User: The target is a PqqD family protein from Alphaproteobacteria: MVTIDTVLVRTDHCLVSEIDNELVMMDVQSGHYFTLDAIGNNIWNRLEQPVRVGDLCVILEQAYAAPLDVITADVLRLLDSMAGEGLVKVAA

The starting antibody Fv is: VH: QVQLVQSGAEVKKPGASVKVSCKASGYSFTLMQLHWVRQAPGQRLEWMGWIFSLLDVTKYSQKFQGRVTITRDTSASTAYMELSSLRSEDTAVYYCAGDPLHGFRSIDMAYWGQGTLVTVSS VL: DIQMTQSPSTLSASVGDRVTITCRASQSISKYLAWYQQKPGKAPKLLIYDASNLLSGVPSRFSGSGSGTEFTLTISSLQPDDFATYYCQQSHSAPRTFGQGTKVEIK

Computed backbone of the complex, before any changes:
Amino acid sequence: MVTIDTVLVRTDHCLVSEIDNELVMMDVQSGHYFTLDAIGNNIWNRLEQPVRVGDLCVILEQAYAAPLDVITADVLRLLDSMAGEGLVKVAA
Amino acid sequence: QVQLVQSGAEVKKPGASVKVSCKASGYSFTLMQLHWVRQAPGQRLEWMGWIFSLLDVTKYSQKFQGRVTITRDTSASTAYMELSSLRSEDTAVYYCAGDPLHGFRSIDMAYWGQGTLVTVSS
Amino acid sequence: DIQMTQSPSTLSASVGDRVTITCRASQSISKYLAWYQQKPGKAPKLLIYDASNLLSGVPSRFSGSGSGTEFTLTISSLQPDDFATYYCQQSHSAPRTFGQGTKVEIK
Repeated sequence: MVTIDTVLVRTDHCLVSEIDNELVMMDVQSGHYFTLDAIGNNIWNRLEQPVRVGDLCVILEQAYAAPLDVITADVLRLLDSMAGEGLVKVAA
Repeated sequence: QVQLVQSGAEVKKPGASVKVSCKASGYSFTLMQLHWVRQAPGQRLEWMGWIFSLLDVTKYSQKFQGRVTITRDTSASTAYMELSSLRSEDTAVYYCAGDPLHGFRSIDMAYWGQGTLVTVSS
Repeated sequence: DIQMTQSPSTLSASVGDRVTITCRASQSISKYLAWYQQKPGKAPKLLIYDASNLLSGVPSRFSGSGSGTEFTLTISSLQPDDFATYYCQQSHSAPRTFGQGTKVEIK
């Protein structure tokens, strides 16, 4: 379960294509594929390097001018889904 | 309403090749991963490979690597599977199957063509 | 390759029976297990994906459970339309592989 103290990094086994600031991604190991909307694309790009989830939420609060508690709930839900599909991993 | 329509039955001699088509409708062709699965008489289903046109990638089962080629014609919303150097044990019904995008993640092979019987006999 | 083994290979049952089919993977496949129904001369029909998610339009008497290496398909009250062969399939890694099938027969 992902928390605001979790440090995450994106996996390196996905093929990615961007269409209108959204992503279509394929895990080459399973053949499963995924979509991320514009905010999810932003999060994916910021996960190129390890990032603490709480710090990510603060960055997104500033970028989207939305309440931090709303941002945090949405980010945690997305990151749990991505972790459950193996798209992100805990970075020690 | 997603539909996958395959080309008709074929009879081939050993050593020949067969090319089966699969025309998709009712969904964006480029956003649907298409699989090829065969079933020999009385046997289990056997996955052959997939193509995902948006990312222009294909994946083959190692068993068929070197004999199977999966291609597409995006303008015709049609995928093709070609199997070369046919043997009698390649006699099977060949299916295309679609794994469409649904929300965040693809589901699995939710849509199936009607199947194409390929008979290899001398 | 991940090998999928179903049991039983054949199952005789009557309308109204509770039917359980098991599927075992040779290594962990997490939740990535699908169940298919196939009738003679027809294409397979997807019933369940991710071990337990029932596809829209599939009767609620079908349910799935399990994770890791052991999975079950349950038909709570068998109906005449349910006499068919059932296959499990893993989608954890390529090549995607199917179980050998379980034929559910009348009686």

Where do they meet?

Reply: The site covers target strand residues, including V24, M26 and G31 through L36, and helical residues around S81 and E85. HC and LC denote the antibody's heavy and light chains, and numbering is sequential along each chain. Every structure and binding outcome here is a computed prediction, not a measurement.

User: Is HC F52M a stronger binder than the starting design?

Reply: No, it is predicted to be equivalent. In CDR-H2, F52 rests against target V24, M26 and Y33. Methionine keeps the latter two, suggesting that a flexible hydrophobic chain can substitute for the ring. The start remains the working design.

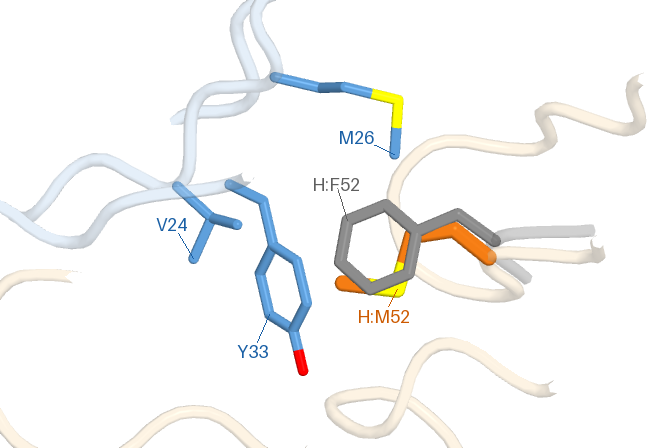
HC F52M, with the old side chain gray, the new one orange, and target V24, M26 and Y33 blue. These views use one predicted model apiece and draw its polar contacts as dashes; the text follows the consensus of the predictions, so the two can differ.

User: Is binding enhanced by LC S91Y?

Reply: No, predicted binding is essentially unaltered. This CDR-L3 position loses its side-chain hydrogen bond to target H32 but keeps its backbone one, so the serine hydroxyl seems dispensable. Serine stays.

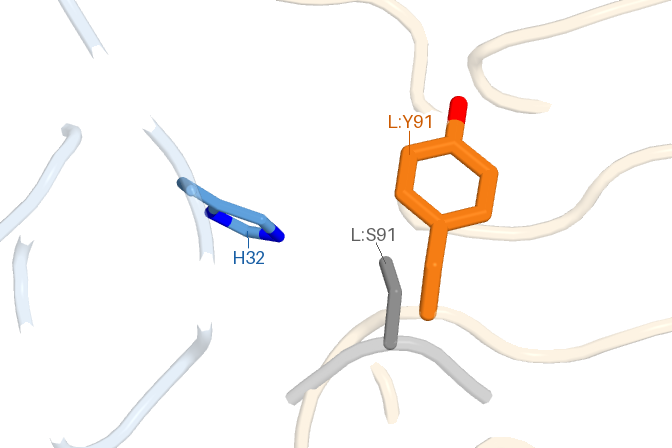
LC S91Y beside target H32.

User: Do HC F104S, HC I107Y and LC R96L together bind tighter or looser?

Reply: Looser, by prediction, so they are dropped. In CDR-H3, serine loses F104's contacts with target F34, L36, S81 and M82, while position 107 stays marginal. LC L96 lacks arginine's hydrogen bond to the target S30 backbone. Either loss could matter.

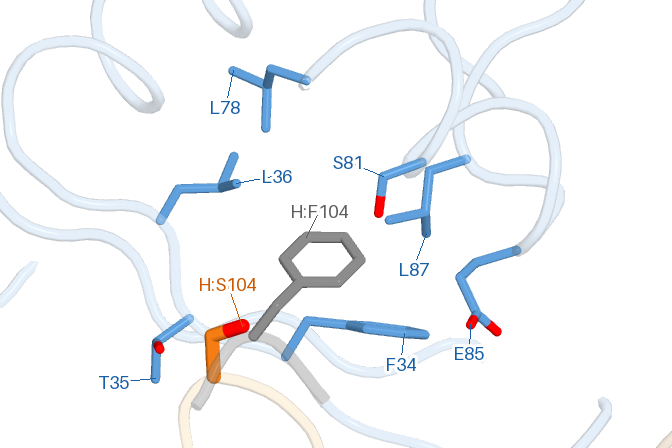
HC F104S near target F34, L36 and S81.

User: Is HC F104I alone a stronger binder?

Reply: No, it is predicted to be weaker, and F104 stays. Isoleucine keeps the backbone hydrogen bond to target T35 but loses the ring's packing between strand and helix. Hydrophobicity alone seems insufficient without phenylalanine's reach and shape.

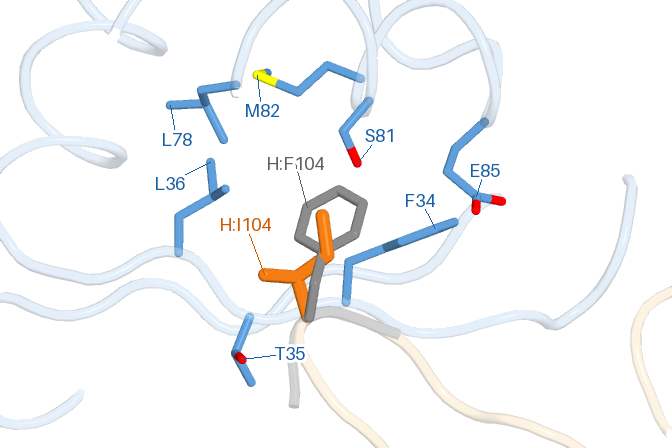
HC F104I near target F34, T35, L36 and M82.

User: Is binding enhanced by HC P100Y, HC F104P and LC Y32L?

Reply: No, predicted binding is greatly diminished, and none is kept. The F104 packing disappears again, and HC Y100 makes no lasting contact. In CDR-L1, leucine gives up tyrosine's contact with target H32 and hydrogen bonds to G84 and E85. These combined losses may explain the large drop.

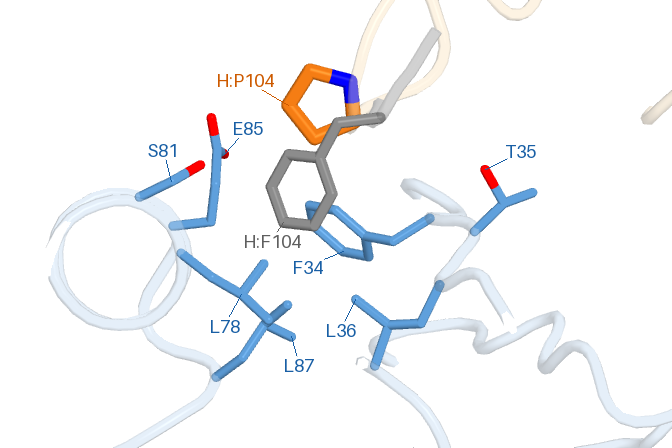
HC F104P near target F34, L36 and S81.

User: Is HC Q33L a tighter or a looser binder?

Reply: Tighter, in the prediction, and it becomes the working design. This CDR-H1 residue trades a hydrogen bond to the target G31 backbone for contact with M26 and a backbone hydrogen bond to Y33, which it still lies against. Leucine plausibly suits that largely nonpolar surface better than glutamine.

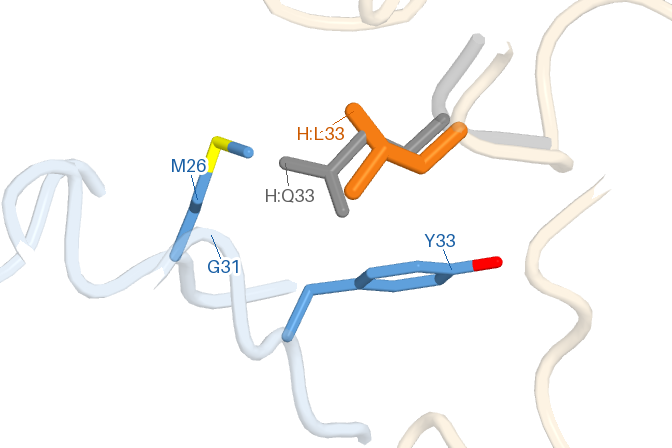
HC Q33L with target M26, G31 and Y33.

User: Is LC S93D stronger than that working design?

Reply: No, it is modelled as equivalent and left out. Both residues only graze target Q29 and S30, so the added charge has no evident partner.

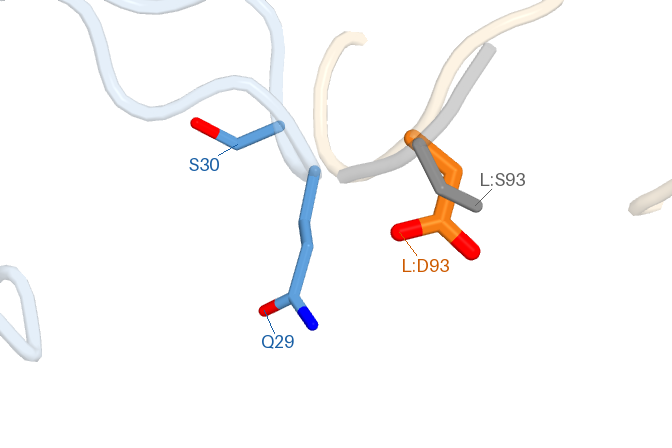
LC S93D near target Q29 and S30.

User: Do HC L33V, HC F104T and LC A94T enhance binding?

Reply: No, predicted binding is diminished, so all are discarded. The shorter valine no longer reaches target M26, HC T104 loses the ring's packing, and LC T94 loses a backbone hydrogen bond to target Q29. The F104 loss fits earlier rounds, though it is not isolated here.

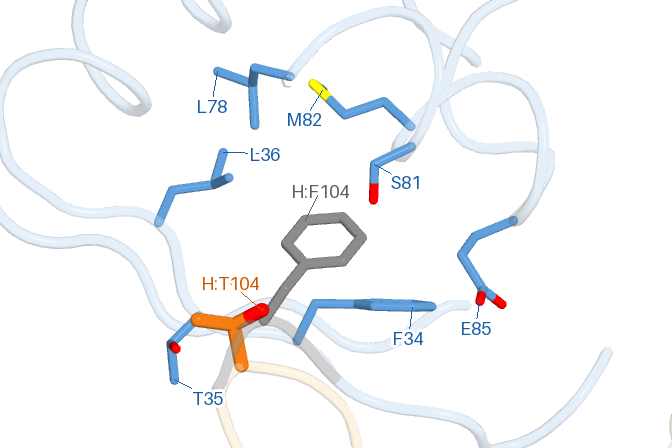
HC F104T near target F34, L36 and M82.

User: Are HC L33W, F52W and D99I together tighter or looser?

Reply: Looser, as computed, and they are set aside. HC W33 adds contact with target G31, while W52 reaches target L15 and M25 and hydrogen bonds to Y33. However, backbone hydrogen bonds from HC 33 and 99 to target Y33 vanish, and HC L54 and L55 lose contacts. The bulky rings may crowd their neighbours, but no single edit can be blamed.

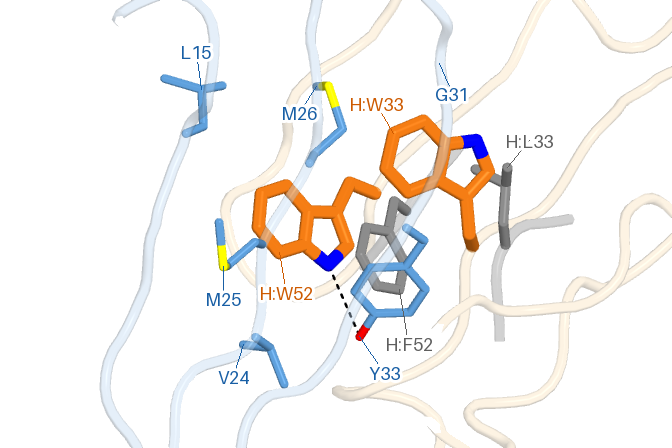
HC F52W and L33W with target V24, M26 and Y33.

User: Is HC L54W a stronger binder?

Reply: No, equivalent in the model. Tryptophan meets target I19 and V24 just as leucine does, so the extra bulk appears to add little. Leucine stays.

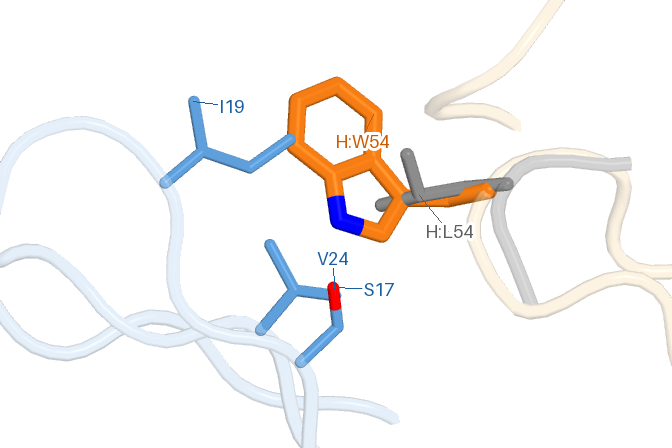
HC L54W with target S17, I19 and V24.

User: Does HC F52Y enhance binding?

Reply: No, predicted binding is essentially unaltered, and F52 remains. Tyrosine covers the same target V24, M26 and Y33, and its hydroxyl gains no hydrogen bond to them.

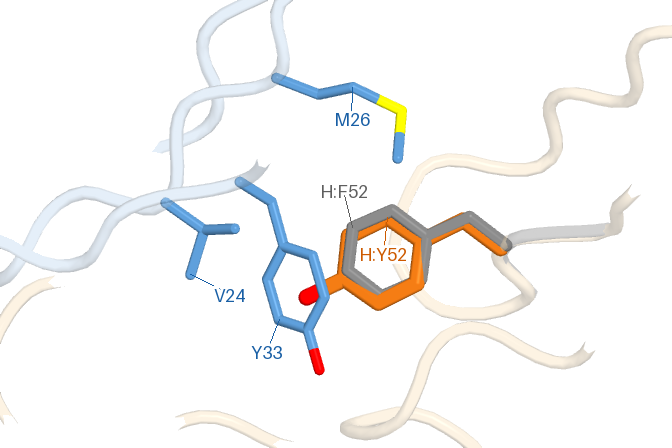
HC F52Y with target V24, M26 and Y33.

User: Is HC P100V tighter or looser?

Reply: It is predicted to be tighter and joins the working design. Both residues only brush target Y33, so direct contacts don't explain the gain. Elsewhere, CDR-H2 gains contacts with target V16, S17 and M26, while HC L33 loses M26. Removing proline's constraint from CDR-H3 may let the antibody settle differently.

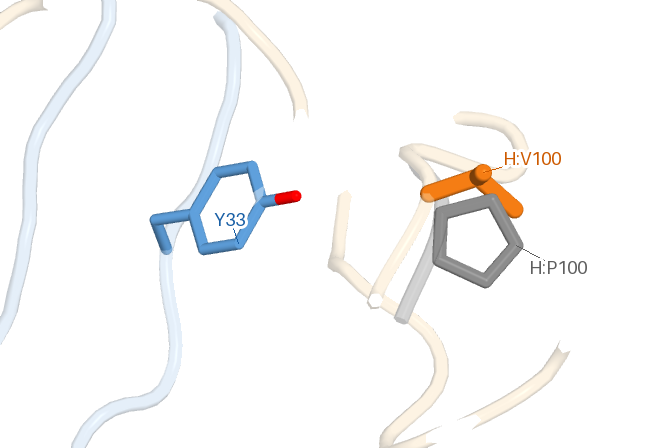
HC P100V near target Y33.

User: Is HC L54F stronger than this working design?

Reply: No, the prediction is equivalent, so leucine remains. Both touch target S17, I19 and V24. As with tryptophan, this patch seems to accept a ring without rewarding it.

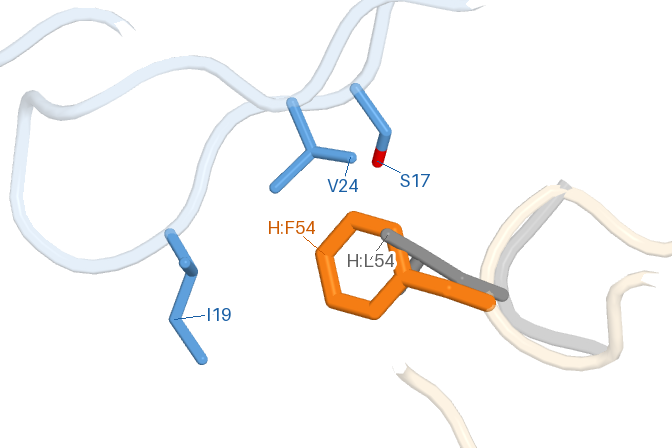
HC L54F with target S17, I19 and V24.

User: Is binding enhanced by HC R105Q?

Reply: No, it is computed to be essentially unaltered, and the edit is not kept. Glutamine retains contact with target F34 but loses H32 and the E85 salt bridge. That bridge may contribute little overall, since pairing charges also costs them their surrounding water.

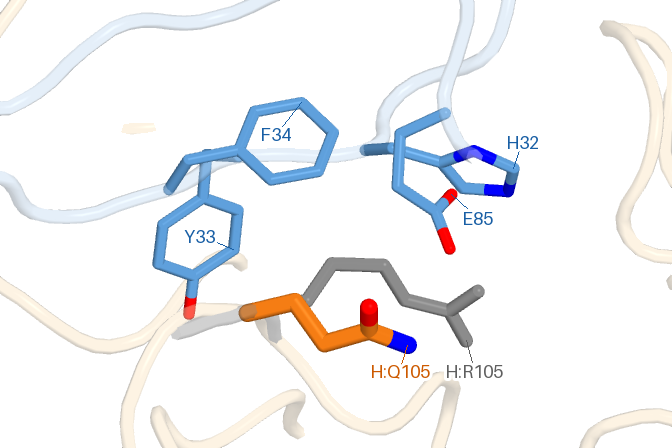
HC R105Q near target H32, F34 and E85.

User: Is HC S106T tighter or looser?

Reply: Looser, by prediction, so it is dropped. In CDR-H3, serine hydrogen bonds to the target Y33 backbone through both its own backbone and its hydroxyl. Threonine still touches Y33 but loses those bonds, perhaps because its branch prevents a close approach.

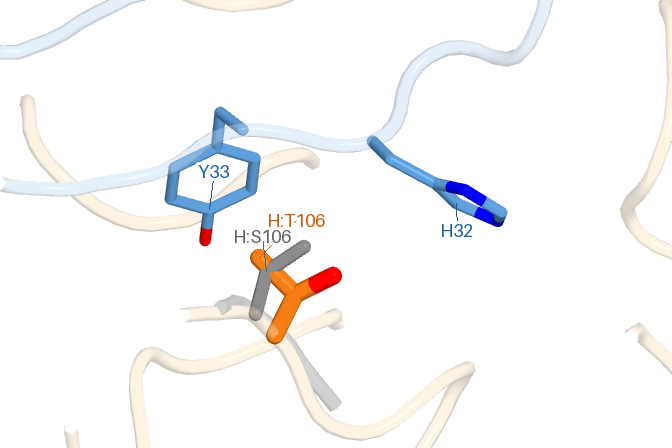
HC S106T near target H32 and Y33.

User: Do HC V57T, R105K and S106A make a stronger binder?

Reply: Yes, a stronger one is predicted, and all three enter the working design. HC T57 still touches target M26, and K105 preserves arginine's contacts, including the E85 salt bridge. A106 keeps the backbone pairing with target Y33 without a hydroxyl, suggesting that small size matters more there. The contacts don't explain the gain, and no edit can be credited alone.

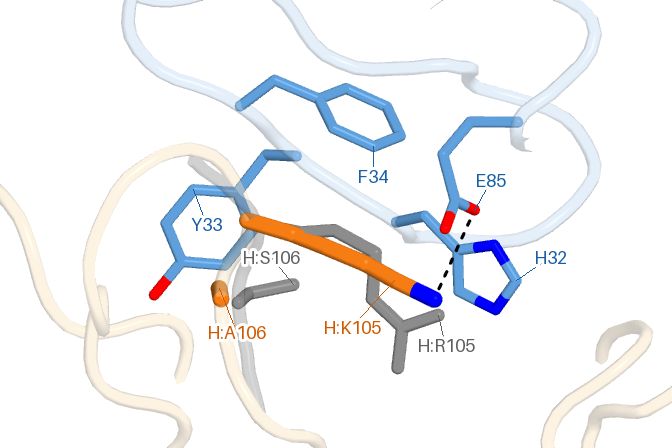
HC R105K and S106A with target H32, Y33, F34 and E85.

User: Does HC L55M enhance binding?

Reply: No, predicted binding is essentially unaltered, and leucine stays. Methionine keeps this CDR-H2 position's contacts with target L15, V16, S17 and M26 and adds V24 and M25. HC T57 loses M26, which may offset that.

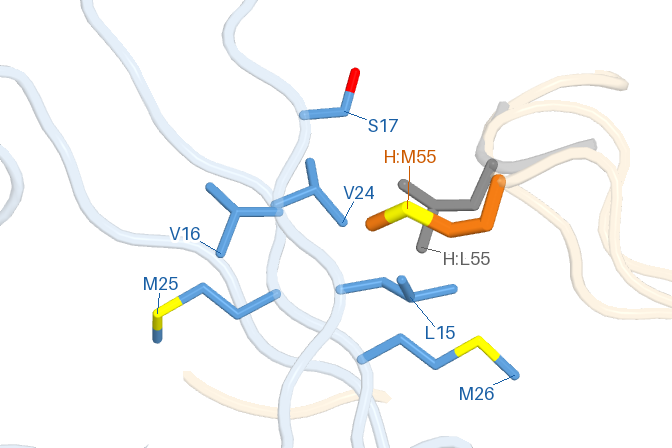
HC L55M with target L15, S17, V24 and M26.

User: Which design is best overall?

Reply: The one carrying HC Q33L, V57T, P100V, R105K and S106A, which is predicted to bind far better than the start: VH: QVQLVQSGAEVKKPGASVKVSCKASGYSFTLMLLHWVRQAPGQRLEWMGWIFSLLDTTKYSQKFQGRVTITRDTSASTAYMELSSLRSEDTAVYYCAGDVLHGFKAIDMAYWGQGTLVTVSS VL: DIQMTQSPSTLSASVGDRVTITCRASQSISKYLAWYQQKPGKAPKLLIYDASNLLSGVPSRFSGSGSGTEFTLTISSLQPDDFATYYCQQSHSAPRTFGQGTKVEIK

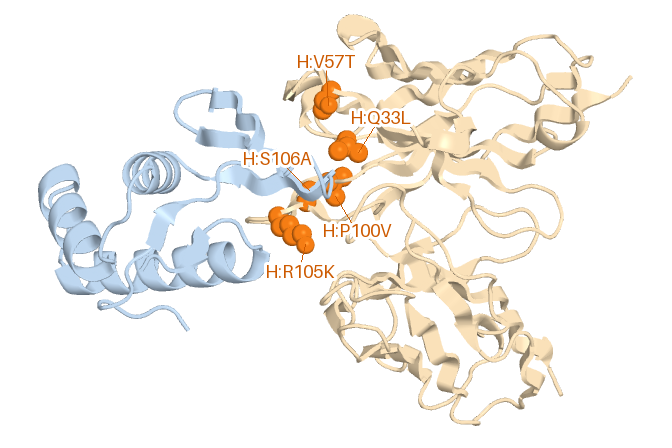
The final complex, with the target pale blue, the binder pale orange and side chains that differ from the start as orange spheres.

User: What does this target want from a binder?

Reply: The predictions favor a CDR-H3 that forms backbone hydrogen bonds with target Y33 and T35 and sets HC F104 against target F34, L36, L78, M82 and L87. Every variant replacing that phenylalanine fares worse, including isoleucine alone. HC 106 is best kept small and unbranched. Leucine is favored over glutamine at HC 33, beside target Y33, and valine over proline at HC 100.

Hydrophobic side chains at HC 52, 54 and 55 cover the patch around target V24 and M26, where single swaps bring no predicted gain. HC 105 can pair with target E85, but its charge appears optional. LC Y32 and R96 supply hydrogen bonds that seem worth keeping, though they are only changed alongside other edits.

The predictions argue against shrinking HC 104, putting threonine at HC 106, or combining tryptophans at HC 33 and 52 with D99I. More contacts alone do not ensure better predicted binding.